Designing a minibinder against a GAF domain-containing protein

This site on a GAF domain-containing protein from Pseudomonadota mixes nonpolar side chains with charged and polar ones. A binder must fit against the former while making up for any water it strips from the latter.

Target sequence: MTVLRDTAREIAGADGIAVVLREGEFCHYVAEDAIRPLWQGRRFRLKECLSGWAILNARSAVVPNVDTDPRLPAAAYRATSMRSVVMTPIGAPVPVAALGAYWCAWVEPGADTVQRLQALADLATAALDRLQAKPPEQIAS

Starting binder, 66 residues: MKFKSPEELVEAALAIVERVLGGPVDPEEFFELPKRVLRVMRPDLTEEEIEEIAREMLEEIRRRRQ

Computed backbone of the complex, before any changes:
């Protein structure tokens, strides 16, 4: 049994969750848990997608309406059932991934929702920092 | 901000990390994750209590993943 995949979706109160990995100049949608299909397996250029914007700017993006936000590829979002999105970067000081939460309706994601996603992303960041840091075993003693 | 339990948050974060890395990771390598979660959710605990609870939590998670 895998770890509870829909737990992140429940925590966010979202219709979908995606994990997006930075691969060079691309975003790779490596995982999703959503009530409707997103883009699992697809790659987009960092400069042409919302996850790339979040990664490059090291900031969360809150998009109540995908049809009117210039930071995202409108045609790609119109091909999905998703209408609102929050994208939060993972990794610091230089993000390596992003966590996306998606809604099938036009909603105004509230501060609590954004904070929950940021908390998840911050925890993932801390864990990745631990794994990427070489064991310092011999440092102080 | 409220979450249901420390375990729920640790499991969600671990699942995210595994997707970023492209495979399962040993929960023992994430020992700092449960401690960080517990410090936020249970500021009443001492560091010694946090370490004990975190270790037990990781053992439980590892057991469930067999």
């Amino acid at each position: 049994m895998t770890v509870l995949r829909d737990t992140a979706r429940e925590i966010a109160g979202a219709d979908g969750i995606a994990v997006v990995l930075r691969e060079g100049e691309f975003c790779h949608y490596v995982a999703e848990d959503a009530i409707r299909p997103l883009w699992q397996g697809r790659r987009f250029r960092l400069k042409e997608c919302l996850s790339g914007w979040a990664i490059l700017n090291a900031r969360s993006a809150v998009v109540p309406n995908v049809d009117t936000d210039p930071r995202l590829p409108a045609a790609a979002y119109r091909a999905t059932s998703m209408r609102s999105v929050v994208m939060t970067p993972i990794g610091a000081p230089v993000p390596v991934a992003a966590l996306g939460a998606y809604w099938c309706a036009w909603v105004e994601p509230g501060a609590d929702t954004v904070q929950r996603l940021q908390a998840l992303a911050d925890l993932a960041t801390a864990a990745l920092d631990r794994l990427q840091a070489k064991p310092p075993e011999q440092i102080a003693s | 901000m409220k979450f249901k339990s420390p375990e729920e948050l640790v499991e969600a974060a671990l699942a995210i990390v595994e997707r970023v890395l492209g495979g399962p990771v040993d929960p023992e390598e994430f020992f700092e994750l449960p401690k960080r979660v517990l410090r936020v959710m249970r500021p009443d605990l001492t560091e010694e209590e946090i370490e004990e609870i975190a270790r037990e939590m990781l053992e439980e998670i590892r057991r469930r993943r067999q």

Every structure and verdict on binding here comes from computation, not measurement. Each variant is built from and compared with the reference, the best design so far. Residues belong to the binder unless marked as the target's.

What happens with V17A, R19Q and R64L? The variant is about as good a predicted binder, and the reference stays. In helix 1, A17 keeps target L128 but loses target A124. Q19 retains arginine's contacts with target V19 and A31 and hydrogen-bonds to the backbone of target T2. In helix 3, L64 adds a backbone hydrogen bond to target R5. Gains and losses may cancel.

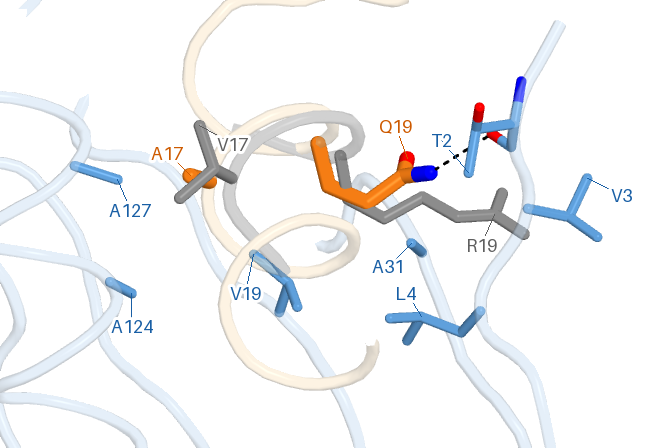
R19Q and V17A near target T2, V19, A31 and A124, with old side chains gray, new ones orange and target residues blue. Here and below, any dashes link polar atoms that lie close in one sampled model; a bond that most other predictions lack is treated as absent in the text.

How do E18I and L33G fare? They give a poorer predicted binder that cannot be placed reliably on the target. E18 has no stable contact beforehand, while L33, in helix 2, rests on target L123. Glycine removes that side chain and may loosen the helix, though neither mutation is tested alone.

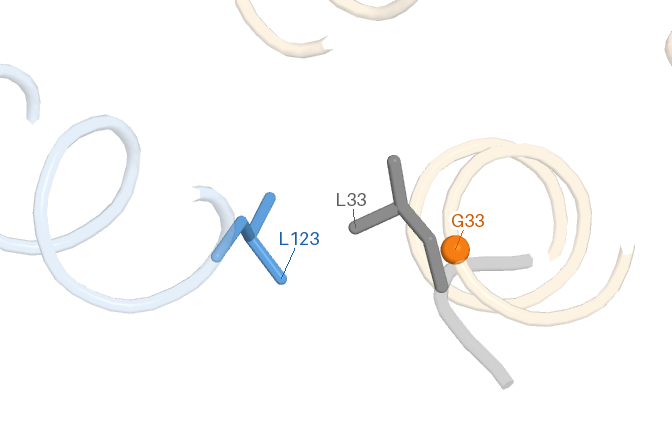
L33G beside target L123.

What about M1L, A12V and L33Y? This is a poorer predicted binder, with an uncertain position. In the reference, M1 meets target Q115 and R116, L33 meets target L123, and A12 in helix 1 grazes target T7, A8, I11 and L120. Valine or tyrosine could crowd these surfaces.

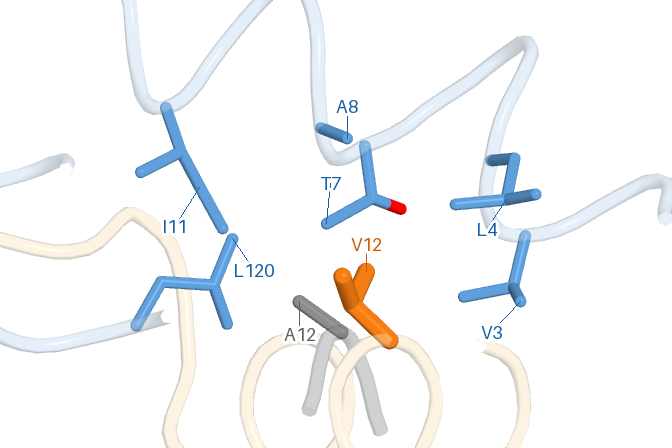
A12V among target T7, A8, I11 and L120.

What do E8W and V20R do? The result is a poorer predicted binder without a dependable pose. Replacing E8 removes a negative charge near target E10 but adds bulk by target T7 and I11. V20 lies against target A97 and L128, a nonpolar patch that probably suits arginine badly.

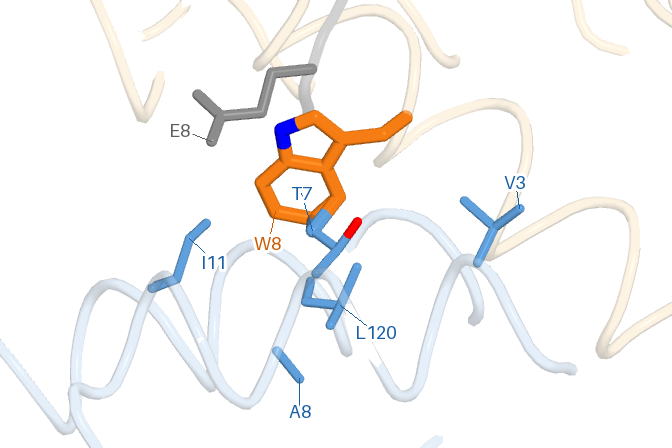
E8W near target T7, A8 and I11.

How does the design respond to M1K and E29I? It is a comparable predicted binder, so neither loop mutation is kept. Position 1 trades packing against target Q115 and R116 for a backbone hydrogen bond to the latter. Where E29 only brushes the surface, I29 contacts target L131 and Q138, with no evident net benefit.

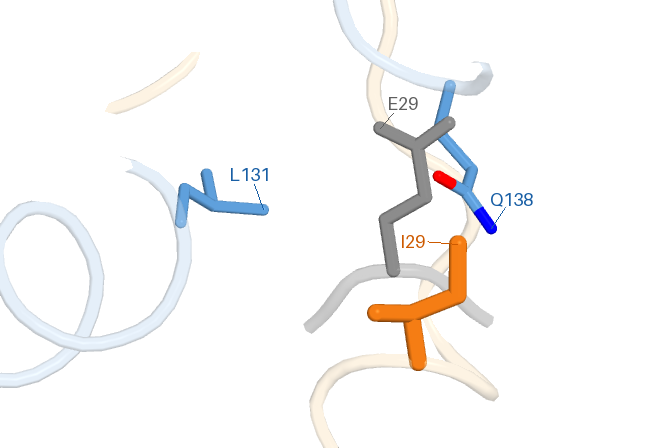
E29I with target L131 and Q138.

What follows from F3M and L33F? A poorer predicted binder emerges, and its placement is unclear. Loop residue F3 loses the ring that lies against target I11 and R116, while position 33 acquires one beside target L123. Both stay nonpolar, so shape may be the difficulty.

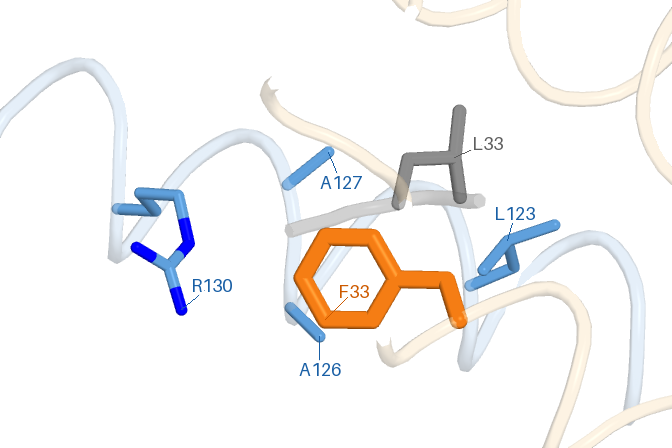
L33F near target L123, A126, A127 and R130.

What does A15D do on its own? It makes a much better predicted binder and becomes the reference. A15, in helix 1, has no lasting contact, whereas D15 lies against target R5 and forms a salt bridge with it. That charge pairing is the likely source of the gain. Elsewhere, A12 picks up target A8, I16 target V19 and F30 target R130, while V17 loses target L128.

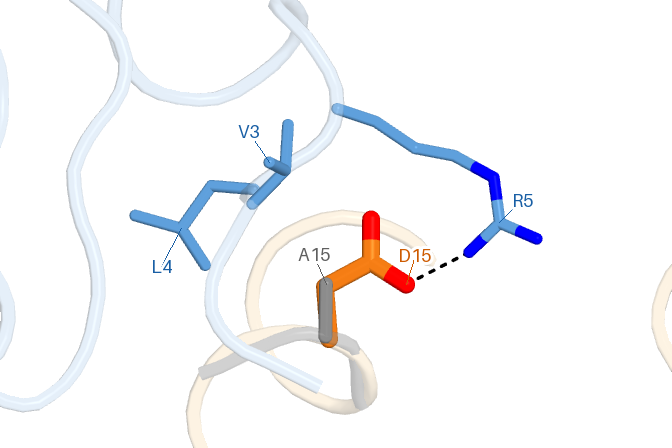
A15D beside target V3, L4 and R5.

How do M1F, K4R and R19T compare? The variant is a much poorer predicted binder. Position 1 shifts from target Q115 to target R116, and R4 drops the salt bridge from K4 to target E10. T19 touches target T2 and V19 but lacks arginine's hydrogen bond to the target V3 backbone and its contacts with target L4 and A31. Any of these changes could contribute.

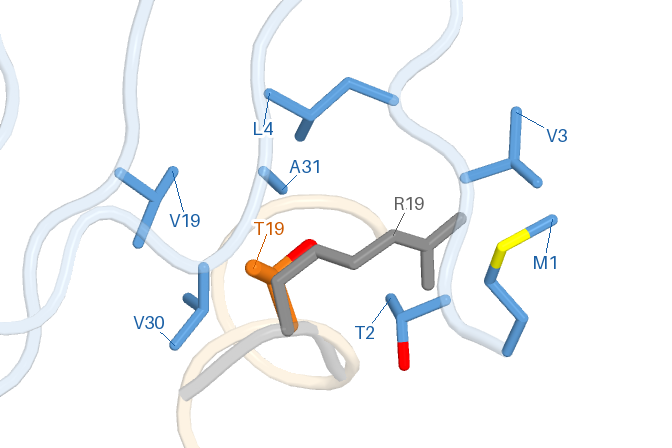
R19T among target T2, V3, L4, V19 and A31.

What is the effect of L9M with A13F? Together they yield a much poorer predicted binder with no trustworthy pose. Both helix 1 positions face target L123, and L9 also meets target L120. A ring in place of alanine's methyl group plausibly forces the helices apart, but this pair cannot establish that.

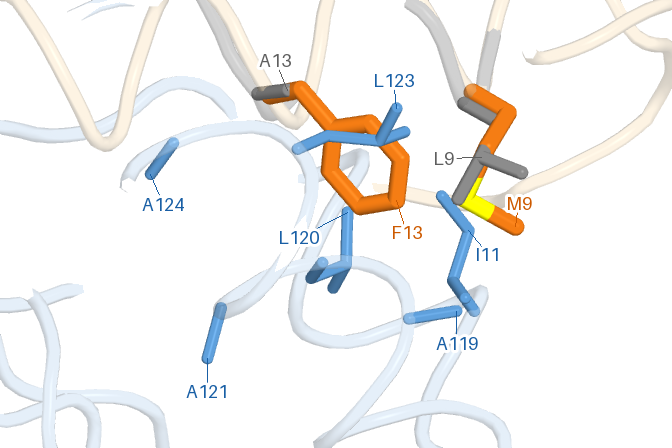
A13F and L9M, laid onto the earlier design's pose, near target I11, L120, L123 and A124.

And K2R with E11K? This variant is a much poorer predicted binder, which the contacts do little to explain. R2 preserves the backbone hydrogen bond to target R116, and position 11 has no consistent partner before or after. Elsewhere, F30 loses target R130 and V17 regains target L128. Reversing the charge at position 11 might weaken the attraction to target R5.

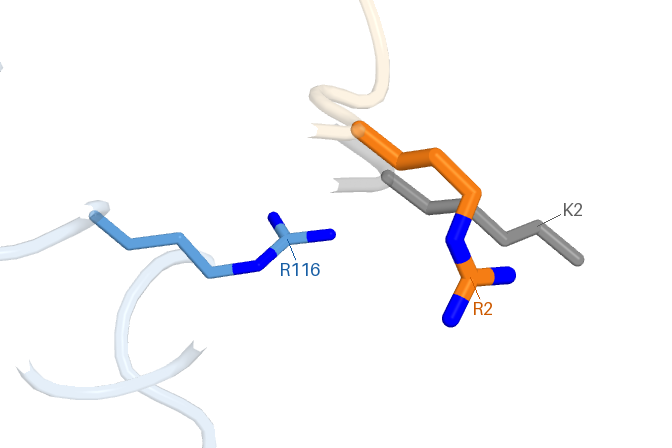
K2R beside target R116.

Where do M1N, A12I and G22F lead? They produce a much poorer predicted binder whose position is unresolved. Beforehand, M1 touches target Q115, loop residue G22 has no regular partner, and A12 sits against target T7 and A8. Isoleucine may fit badly there, or losing glycine may strain the loop.

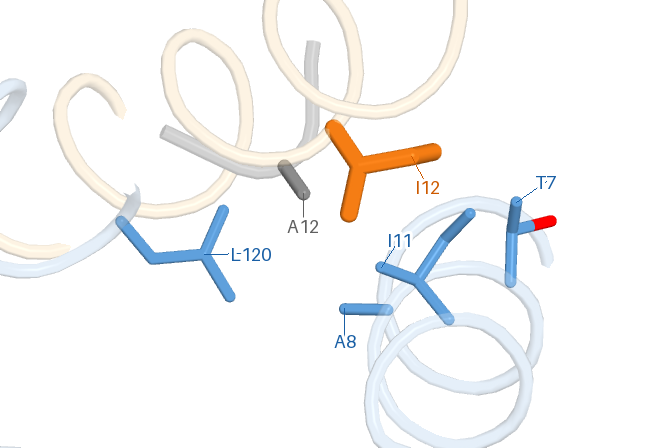
A12I among target T7, A8, I11 and L120.

What happens when L9M is paired with E11S? The design is a better predicted binder, and both mutations carry forward. The longer, flexible M9 keeps leucine's contacts with target L120 and L123 and also reaches target I11 and A119. Neither E11 nor S11 engages the target steadily. Broader packing is a plausible cause, though serine may contribute, and A13F now looks the likelier problem in the earlier pair.

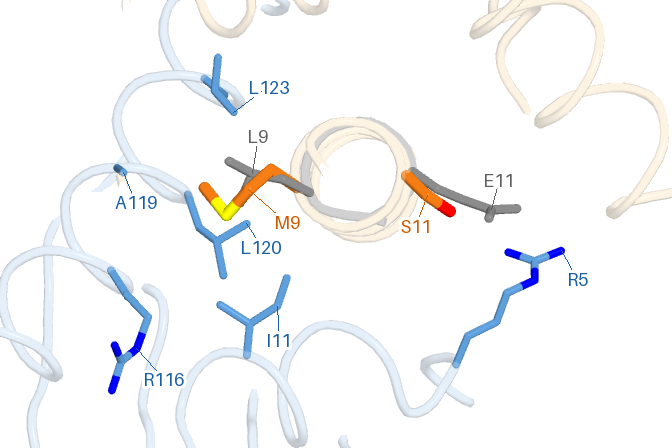
L9M and E11S near target R5, I11, A119, L120 and L123.

How do F3W, R19V and R65Q perform? They make a poorer predicted binder. W3 gains contacts with target I11 and R116, and Q65 removes a positive charge from beside target R5, along with the contact. V19, however, loses target L4 and the hydrogen bond to the target V3 backbone, and D15 loses its packing against target R5. Attractive local changes need not improve the whole.

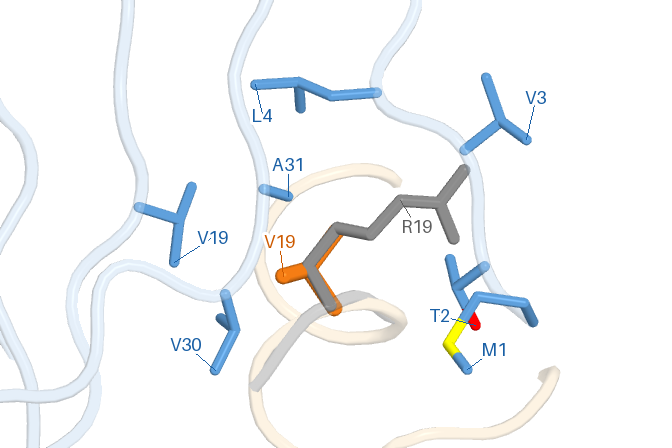
R19V among target T2, V3, L4, V19 and A31.

What does A13Y do alone? It gives a much poorer predicted binder that has no reliable placement. A13 sits directly against target L123, apparently with too little room for a ring. This single mutation supports the same reading of A13F.

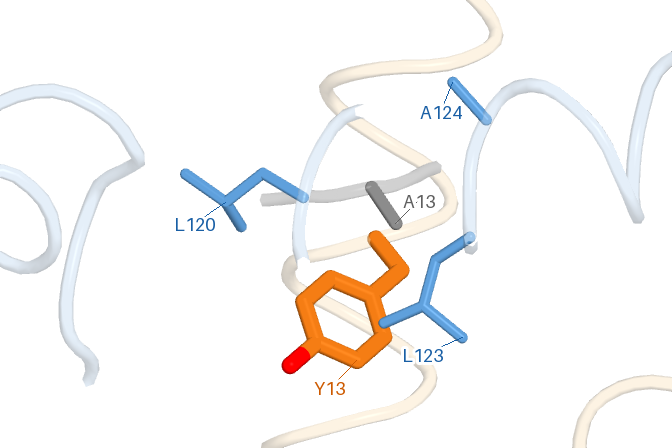
A13Y beside target L120, L123 and A124.

What comes of V20M and F30Y? The pair makes a poorer predicted binder. M20 keeps target L128 and exchanges target A97 for target L21 and I90, while the binder's own L21 loses target L128. In the loop, Y30 holds target A127 but gives up target L131, perhaps because a hydroxyl suits that nonpolar surface less well.

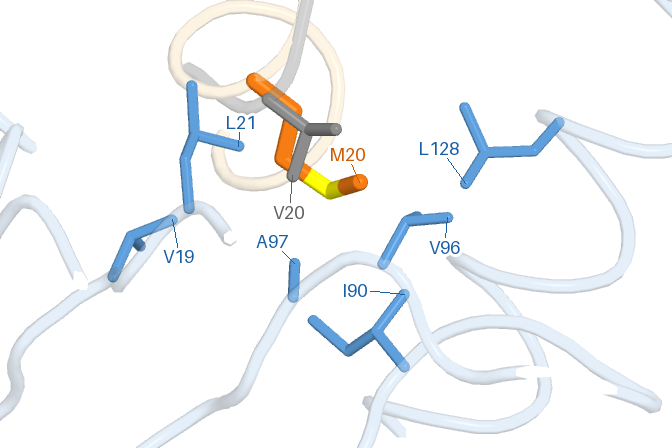
V20M among target L21, I90, A97 and L128.

How about K2R, K4P and R19A? This is a better predicted binder, and all three enter the reference. Loop positions 2 and 4, disengaged in the preceding reference, now meet the target: R2 makes a backbone hydrogen bond to target R116, and P4 rests on target I11 and R116. A19 retains only target V19 from arginine's contacts. Proline may steady the loop, but no mutation can claim the gain alone.

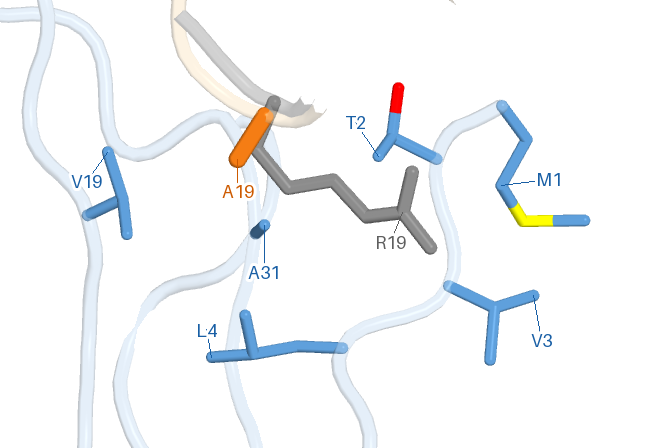
R19A near target V3, L4, V19 and A31.

What do R2N, A12F and A19I bring? The outcome is a poorer predicted binder. N2 keeps the backbone hydrogen bond, F12 reaches target I11 and L99 while losing target T7, and I19 adds target T2, L4 and A31. Meanwhile, M1 loses target A12 and R116. The extra bulk may shift the binder unfavorably despite the new contacts.

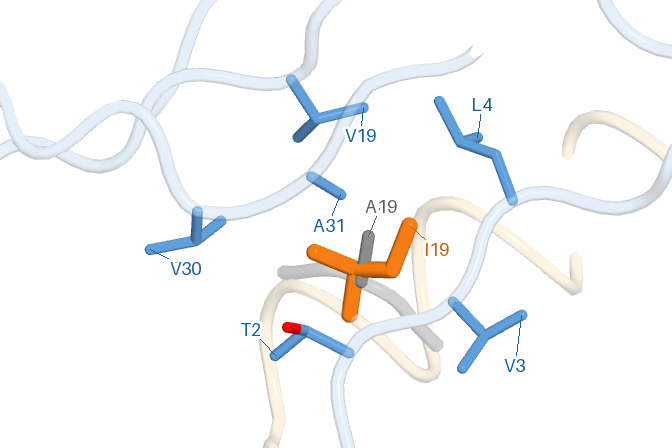
A19I among target T2, L4, V19 and A31.

How does the combination of E8M, I16T and E18K fare? It is a much poorer predicted binder. M8 adds target I11, but the smaller, more polar T16 loses target V19 and L99, keeping only target A124. K18 loses the salt bridge that E18 makes with target R5 in the reference, and the D15 bridge also disappears. Lost packing and charge reversal probably both matter.

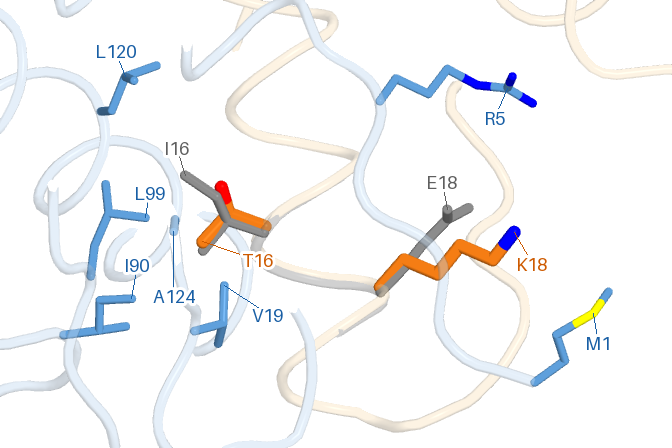
I16T and E18K near target R5, V19, L99 and A124.

What results from D15Y and F30L? The variant is a poorer predicted binder. L30 preserves phenylalanine's contacts with target A127 and L131. Y15 gives up the salt bridge to target R5 and only skims target A31 and E32, while E18 loses its bridge too. The contacts point toward D15Y, although the pair does not isolate it.

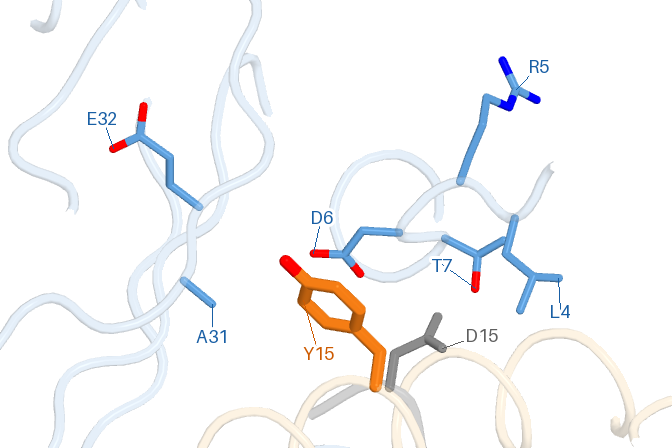
D15Y near target R5, A31 and E32.

The best design overall carries K2R, K4P, L9M, E11S, A15D and R19A. It is a much better predicted binder than the start, with a confidently modelled interface.

Final sequence: MRFPSPEEMVSAALDIVEAVLGGPVDPEEFFELPKRVLRVMRPDLTEEEIEEIAREMLEEIRRRRQ

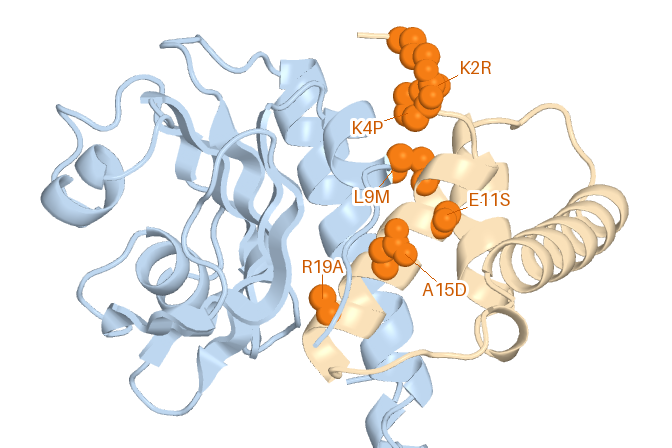
The final complex, with the target pale blue, the binder pale orange and side chains that differ from the start as orange spheres.

The predictions favor a binder whose first helix combines negative charge with closely fitted nonpolar side chains. The clearest evidence supports aspartate at position 15, paired with target R5 and joined by E18. M9, I16, V17, V20 and L21 cover the nonpolar surface that includes target I11, L99, L120, A124 and L128. Alanine is favored at position 13 and, less certainly, at 12 and 19. Around this helix, the R2 backbone and P4 engage target R116, F30 covers target A127 and L131, and L33 and V37 meet target L123.

The predictions argue most directly against an aromatic ring at position 13. Variants with several mutations also suggest avoiding larger residues at 12 or 20, a polar residue at 16, lysine at 11 or 18, threonine, valine or isoleucine at 19, and glycine or aromatic rings at 33.